# Designing an antibody Fv against SH3 domain-binding glutamic acid-rich-like protein 3

The target is SH3 domain-binding glutamic acid-rich-like protein 3: MSGLRVYSTSVTGSREIKSQQSEVTRILDGKRIQYQLVDISQDNALRDEMRTLAGNPKATPPQIVNGDHYCGDYELFVEAVEQNTLQEFLKLA

Starting Fv, numbered sequentially along each chain: VH: QVQLQQSGPELEKPGASVKISCKASGYTFTFLIINWVKQSHGKSLEWIGLIILEDGETSYNQKFRGKATLTVDKSSSTAYMDLLSLTSEDSAVYFCARSYGKRSPFSYWGSGTPVTVSS VL: DIELTQSPAIMSASPGEKVTMTCSASSSVLRIHWYQQKSGTSPKRWIYDTSNLASGVPGRFSGSGSGNSYSLTISSVEAEDDATYYCQQSDELPATFGSGTKVEIK

A model of the two together, with the target as the first chain:
């Protein structure tokens, strides 16, 4: 069972965040990659967890982690897709 | 493969307007930001503004408000910049550049559109 | 606006020399991006998020720094490194660029 998680928020006024997190989940779903969606709007502890894993106290969704390994943010996810290195990025290989 | 295709060189007279295009292709993502950058005489780069391709939301450098207008045609994935009331100070190379977020690096740049304003 | 001051404006180096250029911000930023531009061409993303090399960038390049002070180092310059290097911040709008450091290889 994969430890892959995508931190997201169901409550945001940011079109950028909404579009970015939707794009991440759409691509993962289309590639049939299993992941857990973690909604940080449910609990400040989840937001703090996301920011601790990212090593950035100002981090915003989407953030992608696998177990205790930080994979990256939207920018790095898009780079991995474009370079055909998504498996390495997600720590699945 | 992502490409940003810019329109060709422009030669204009003072007082005229010009419209520069930047067509995005080969991308797999629907959320894109197109940034516009001015480079005068091979000197420092100046950020003009950005436009979000999906919905046309813009942000401008205050220096360029009234000079530049950014628009998008979503159906053709083409961003436009109109430069108004041209003067010799507007002679420059204008780049479009893609980013994936407002705080992200400009990951890919167009080839540039030279604009020359002759006296 | 956050001003970025690059130093030096121009430098010369012989092949094999180590060179370092700096980028100073007028207020603290989280990260700096670097672009390489050769004469007559578009800028290319060179180093992003302060220290990450873009795809295809030789390992002799490195970036470091935090807060107000950032640098780009070439450990052993080669002829192909002859270019102008620009730093950029995009933490706050307007995004701003340094005035560039031109590296001339003799």
């Amino acid at each position: 069972m994969s430890g892959l998680r995508v931190y997201s928020t169901s409550v945001t006024g940011s079109r950028e965040i909404k579009s970015q997190q939707s794009e991440v989940t759409r691509i993962l779903d289309g590639k049939r990659i299993q992941y857990q969606l973690v909604d940080i709007s449910q609990d400040n502890a989840l937001r703090d967890e996301m920011r601790t894993l990212a090593g950035n106290p100002k981090a915003t969704p989407p953030q992608i982690v696998n177990g205790d390994h930080y994979c990256g943010d939207y920018e790095l996810f898009v780079e991995a897709v474009e370079q055909n290195t998504l498996q390495e990025f997600l720590k699945l290989a | 493969q992502v490409q940003l295709q810019q329109s060709g060189p422009e030669l204009e007279k003072p007082g005229a307007s010009v419209k520069i295009s930047c067509k995005a292709s080969g991308y797999t993502f629907t959320f894109l930001i197109i940034n516009w950058v001015k480079q005068s005489h091979g000197k420092s780069l100046e950020w003009i503004g950005l436009i979000i391709l999906e919905d046309g939301e813009t942000s401008y450098n205050q220096k360029f408000r009234g000079k530049a207008t950014l628009t998008v045609d979503k159906s053709s994935s083409t961003a436009y910049m109109d430069l108004l009331s041209l003067t010799s100070e507007d002679s420059a190379v204008y780049f479009c550049a893609r980013s994936y977020g407002k705080r992200s690096p400009f990951s890919y740049w167009g080839s540039g559109t030279p604009v020359t304003v002759s006296s | 606006d956050i001003e970025l001051t690059q130093s030096p404006a121009i430098m010369s180096a012989s092949p094999g020399e180590k060179v370092t250029m700096t980028c100073s911000a007028s207020s603290s930023v989280l990260r700096i991006h670097w672009y390489q531009q050769k004469s007559g061409t578009s800028p290319k993303r060179w180093i992003y998020d302060t220290s990450n090399l873009a795809s295809g960038v030789p390992g002799r390049f490195s970036g470091s720094g935090s807060g107000n002070s950032y640098s780009l180092t070439i450990s052993s310059v080669e002829a192909e490194d002859d270019a102008t290097y620009y730093c950029q911040q995009s933490d706050e709008l307007p995004a701003t660029f340094g005035s560039g450091t031109k590296v001339e290889i003799k």

All structures and effects on binding described here are computed predictions, not laboratory measurements.

## Heavy CDR-H1 and the target's helices

The first mutant changes heavy Phe29 to Lys, replacing a ring that rests against target Glu23, Ile27, Val78 and Val81. It is a poorer predicted binder, so the starting design remains the incumbent, the best so far. The mutant cannot be placed reliably on the target, but a charged amine probably suits this largely hydrophobic patch poorly.

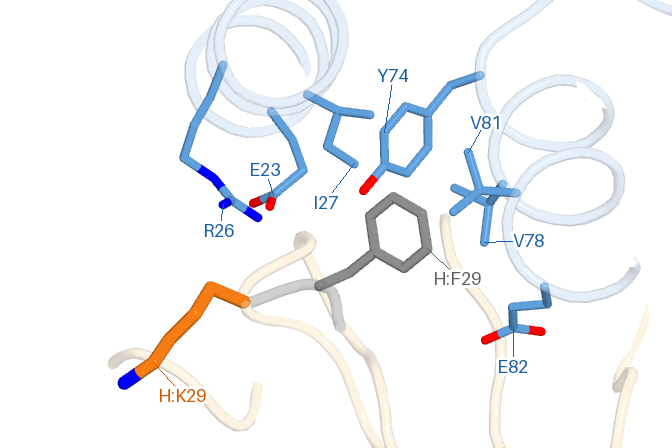
Heavy Phe29 to Lys, laid onto the earlier pose near target Ile27, Val78 and Val81, with the old side chain gray, the new one orange and target residues blue. In every panel, a dashed line is a polar contact in that particular model; a bond that most other predictions lack is treated as absent in the text.

## CDR-H3 and the light chain

Heavy Lys102 to Leu alters a CDR-H3 residue that lies against target Glu16 and shares a backbone hydrogen bond with it. The mutant scores level with the incumbent and is not kept. Leu retains only the hydrogen bond, suggesting that the lysine side chain adds little.

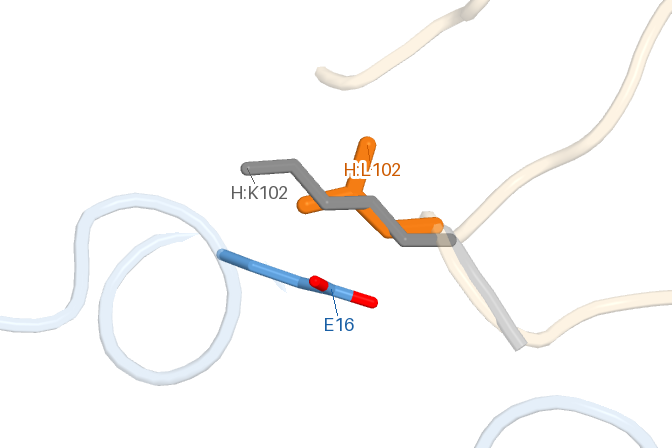
Heavy Lys102 to Leu beside target Glu16.

In CDR-L1, light Val29 to Asp changes a residue with no consistent target contact. Predicted binding is about the same, and the incumbent stays. Asp gains a backbone hydrogen bond with target Lys58, perhaps too peripheral to matter.

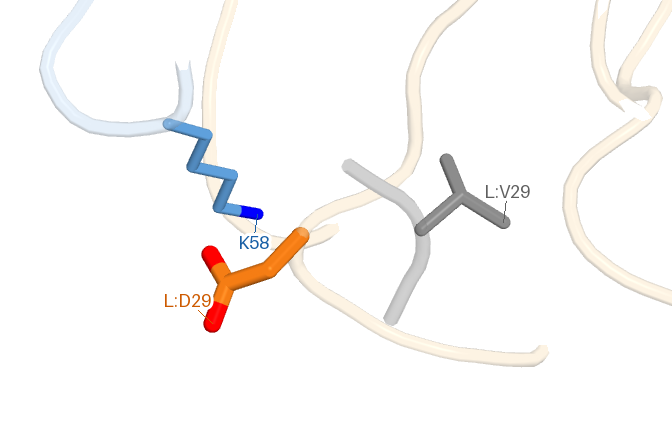
Light Val29 to Asp near target Lys58, with the old binder laid onto the new pose.

Light Tyr48 to His replaces a framework ring that leans on target Leu76. The mutant performs much like the incumbent in silico and is set aside. The smaller ring only grazes Leu76, so close packing here seems dispensable.

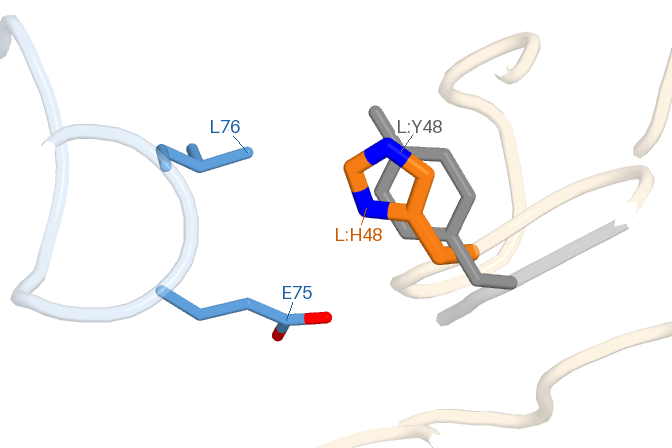
Light Tyr48 to His near target Glu75 and Leu76.

Heavy Tyr100 to Phe removes a hydroxyl from CDR-H3. The tyrosine sits against target Tyr74 and Val78, hydrogen-bonds to Glu82 and has a backbone hydrogen bond with Gln20. The mutant comes out ahead in the prediction and becomes the incumbent. Phe loses the Glu82 bond but keeps the rest, while heavy Phe31 gains a backbone hydrogen bond with target Glu23. Burying the hydroxyl may cost more than its hydrogen bond repays.

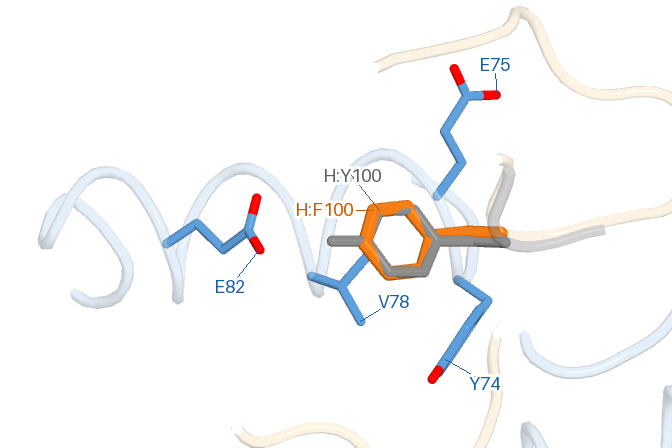
Heavy Tyr100 to Phe among target Tyr74, Glu75, Val78 and Glu82.

## Along heavy CDR-H1

Heavy Phe31 to Arg replaces a ring lying across target Glu16, Ser19 and Gln20, at the position with that backbone bond to Glu23. The mutant underperforms in silico and is dropped. Arg sits near the like charge of target Arg15, heavy Asp55 loses its salt bridge to Arg15, and heavy Thr30 loses its backbone bond with Glu23. Repulsion and lost ring packing likely outweigh the contacts gained elsewhere.

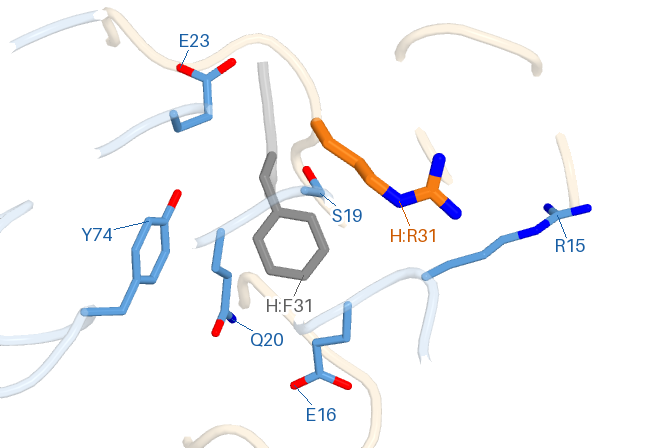
Heavy Phe31 to Arg near target Arg15, Glu16, Ser19 and Gln20.

Heavy Phe31 to His offers the same surface a smaller, more polar ring. This mutation is predicted to weaken binding, so Phe stays. His hydrogen-bonds to target Ser19, which apparently cannot replace the broad contact of a larger aromatic.

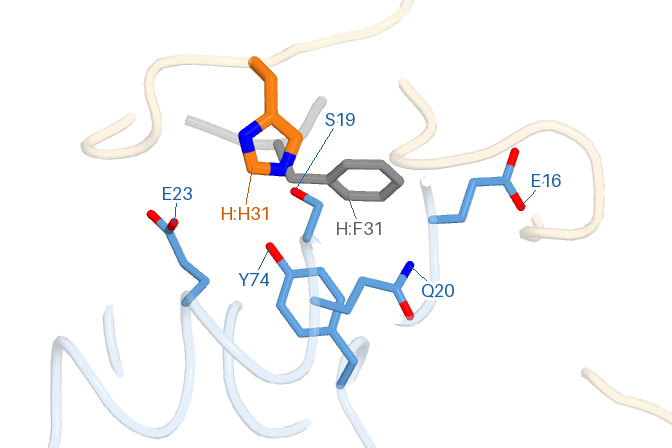
Heavy Phe31 to His near target Glu16, Ser19 and Gln20.

The next mutant combines heavy Phe29 to Tyr with heavy Thr30 to Pro. Phe29 occupies the patch around target Ile27, Val78 and Val81, and Thr30 holds target Glu23 through backbone and side-chain hydrogen bonds. The pair scores far below the incumbent and is discarded. No dependable pose emerges. Tyr may push a polar group into the hydrophobic patch, and Pro lacks both the amide hydrogen and the hydroxyl of Thr, but neither mutation can be blamed alone.

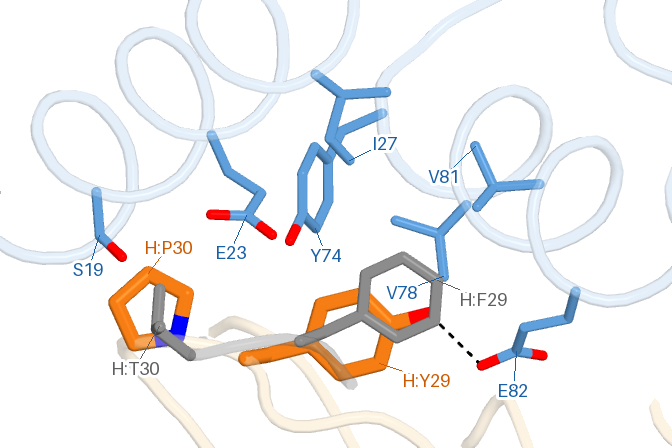
Heavy Phe29 to Tyr and Thr30 to Pro near target Glu23, Ile27, Val78 and Val81.

## CDR-H3 and the target's acidic helix

Heavy Pro105 to Arg comes together with heavy Ser107 to Ala. Pro105 rests on target Glu75, while Ser107 makes no lasting contact. The mutant is a far better predicted binder, and both mutations carry forward. Arg forms salt bridges with target Asp73 and Glu75, makes a backbone hydrogen bond with Glu75 and lies along Leu76, whereas Ala just brushes Glu79. Heavy Phe100 and Ser104 also gain hydrogen bonds with Glu75, although heavy Phe31 and Lys102 lose their backbone bonds. Charge pairing is a plausible explanation, but neither mutation is tested separately.

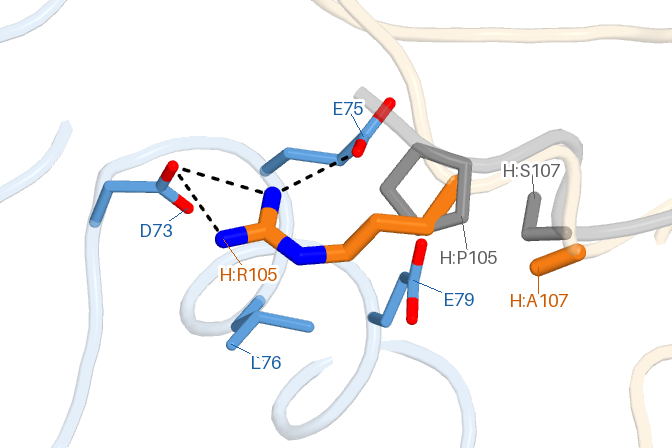
Heavy Pro105 to Arg and Ser107 to Ala near target Asp73, Glu75, Leu76 and Glu79, with the old binder laid onto the new pose.

Heavy Phe100 to Lys replaces a ring that now touches target Tyr74, Glu75, Val78 and Glu82. The mutant comes out far behind in the prediction and is rejected. Lys keeps the backbone bonds with target Gln20 and Glu75 and most of the packing, so the contacts do not explain the size of the drop. Burying a charge without a salt bridge may be the cost.

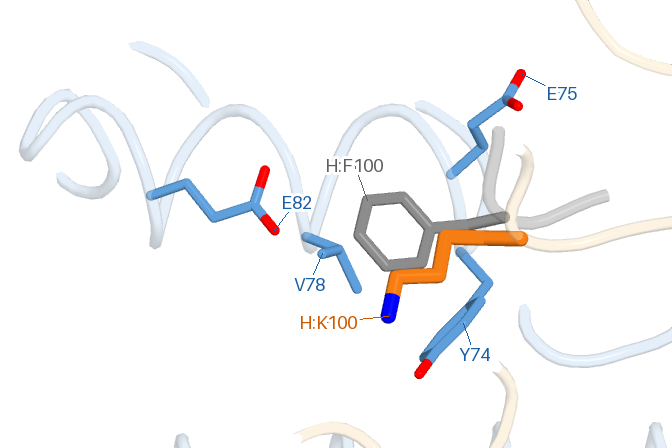
Heavy Phe100 to Lys among target Tyr74, Glu75, Val78 and Glu82.

Heavy Phe100 to Gly removes the side chain from that same site. It outperforms the incumbent in silico and takes its place. Gly keeps the backbone bonds, heavy Phe31 gains packing and a backbone hydrogen bond with target Tyr74, and heavy Asp55 settles against target Arg15. Position 100 seems to matter mainly for its backbone, and removing the ring may let neighboring loops fit more closely.

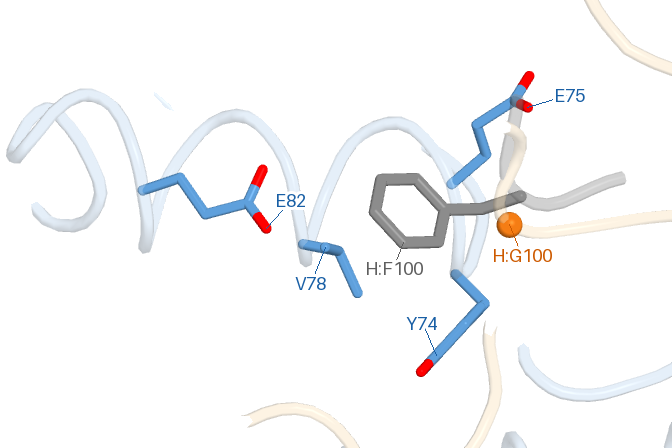
Heavy Phe100 to Gly beside target Tyr74, Glu75, Val78 and Glu82.

## Around target Glu16

Heavy Lys102 to Ile changes a residue that by now only skims target Glu16. Predicted binding is essentially unchanged, and Lys stays. Ile restores packing and the backbone bond with Glu16, but heavy Arg105 loses its backbone bond with target Glu75. These and other small shifts may cancel out.

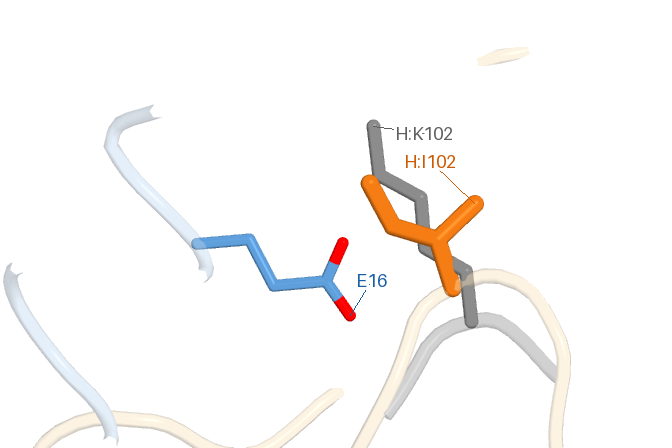
Heavy Lys102 to Ile beside target Glu16.

Heavy Phe31 to Tyr adds a hydroxyl to the ring covering target Glu16, Ser19, Gln20 and Tyr74. The mutant roughly ties with the incumbent in the prediction and is not adopted. Tyr keeps that packing and gains a hydrogen bond to Glu16, while losing the backbone bond with Glu23. The six-membered aromatic ring appears to be what counts.

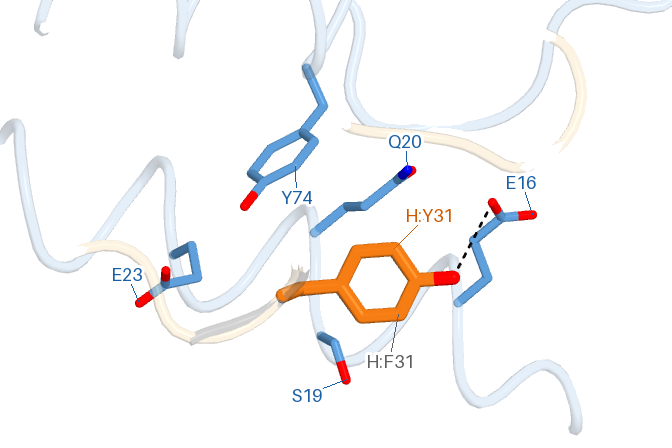
Heavy Phe31 to Tyr among target Glu16, Ser19, Gln20, Glu23 and Tyr74.

## The rim of the heavy-chain interface

In CDR-H3, heavy Arg103 to Lys swaps a residue in marginal contact with target Glu75. The mutant scores about the same, leaving the incumbent in place. Lys makes equally faint contact and carries the same charge, which probably explains the tie.

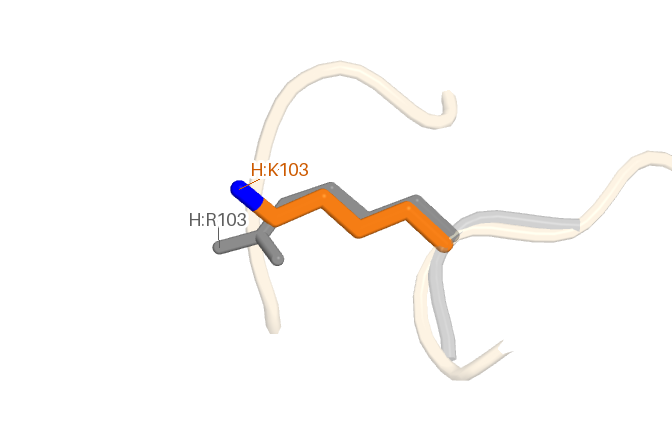
Heavy Arg103 to Lys, with no target residue close enough to be drawn.

Heavy Tyr27 to Lys changes a CDR-H1 residue that just reaches target Glu82. It is predicted neither to strengthen nor to weaken binding appreciably, and is not carried forward. Lys hydrogen-bonds to the backbone of target Val81 and lies against Glu82. The contacts do not explain why these gains bring no benefit.

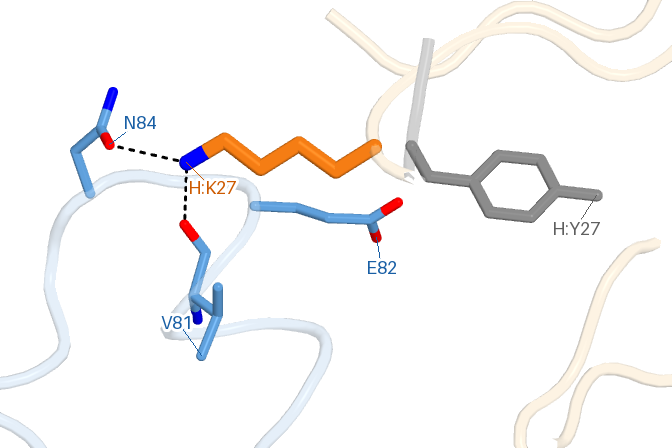
Heavy Tyr27 to Lys near target Val81, Glu82 and Asn84.

## The whole interface

The best design carries heavy Tyr100 to Gly, Pro105 to Arg and Ser107 to Ala. It is a far better predicted binder than the starting Fv, and its interface is modelled with confidence.

Final sequence: VH: QVQLQQSGPELEKPGASVKISCKASGYTFTFLIINWVKQSHGKSLEWIGLIILEDGETSYNQKFRGKATLTVDKSSSTAYMDLLSLTSEDSAVYFCARSGGKRSRFAYWGSGTPVTVSS VL: DIELTQSPAIMSASPGEKVTMTCSASSSVLRIHWYQQKSGTSPKRWIYDTSNLASGVPGRFSGSGSGNSYSLTISSVEAEDDATYYCQQSDELPATFGSGTKVEIK

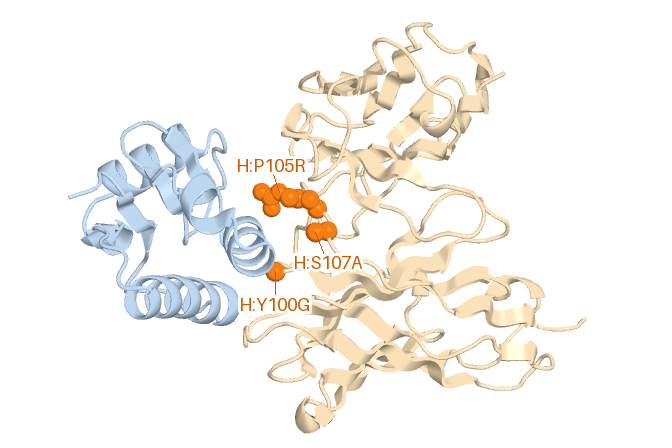
The final complex, with the target pale blue, the binder pale orange and side chains that differ from the start as orange spheres.

In CDR-H1, the predictions favor Phe at heavy 29 against target Ile27, Val78 and Val81, and Phe or Tyr at heavy 31 across target Glu16, Ser19, Gln20 and Tyr74. Between them, heavy Thr30 supplies hydrogen bonds to target Glu23.

In CDR-H3, they favor Arg at heavy 105, facing target Asp73 and Glu75, together with Ala at heavy 107. In that setting Gly is preferred at heavy 100, where backbone bonds seem to suffice. Salt bridges from heavy Asp55 to target Arg15, heavy Arg98 to target Glu82 and light Arg45 to target Glu79 also feature in the modelled interface, though no mutant changes those residues.

The predictions argue against Lys at heavy 29 or 100, Arg or His at heavy 31, and heavy Tyr29 combined with Pro30. Even on this acidic surface, added positive charge appears useful where it can form salt bridges and costly where it meets hydrophobic residues or approaches target Arg15.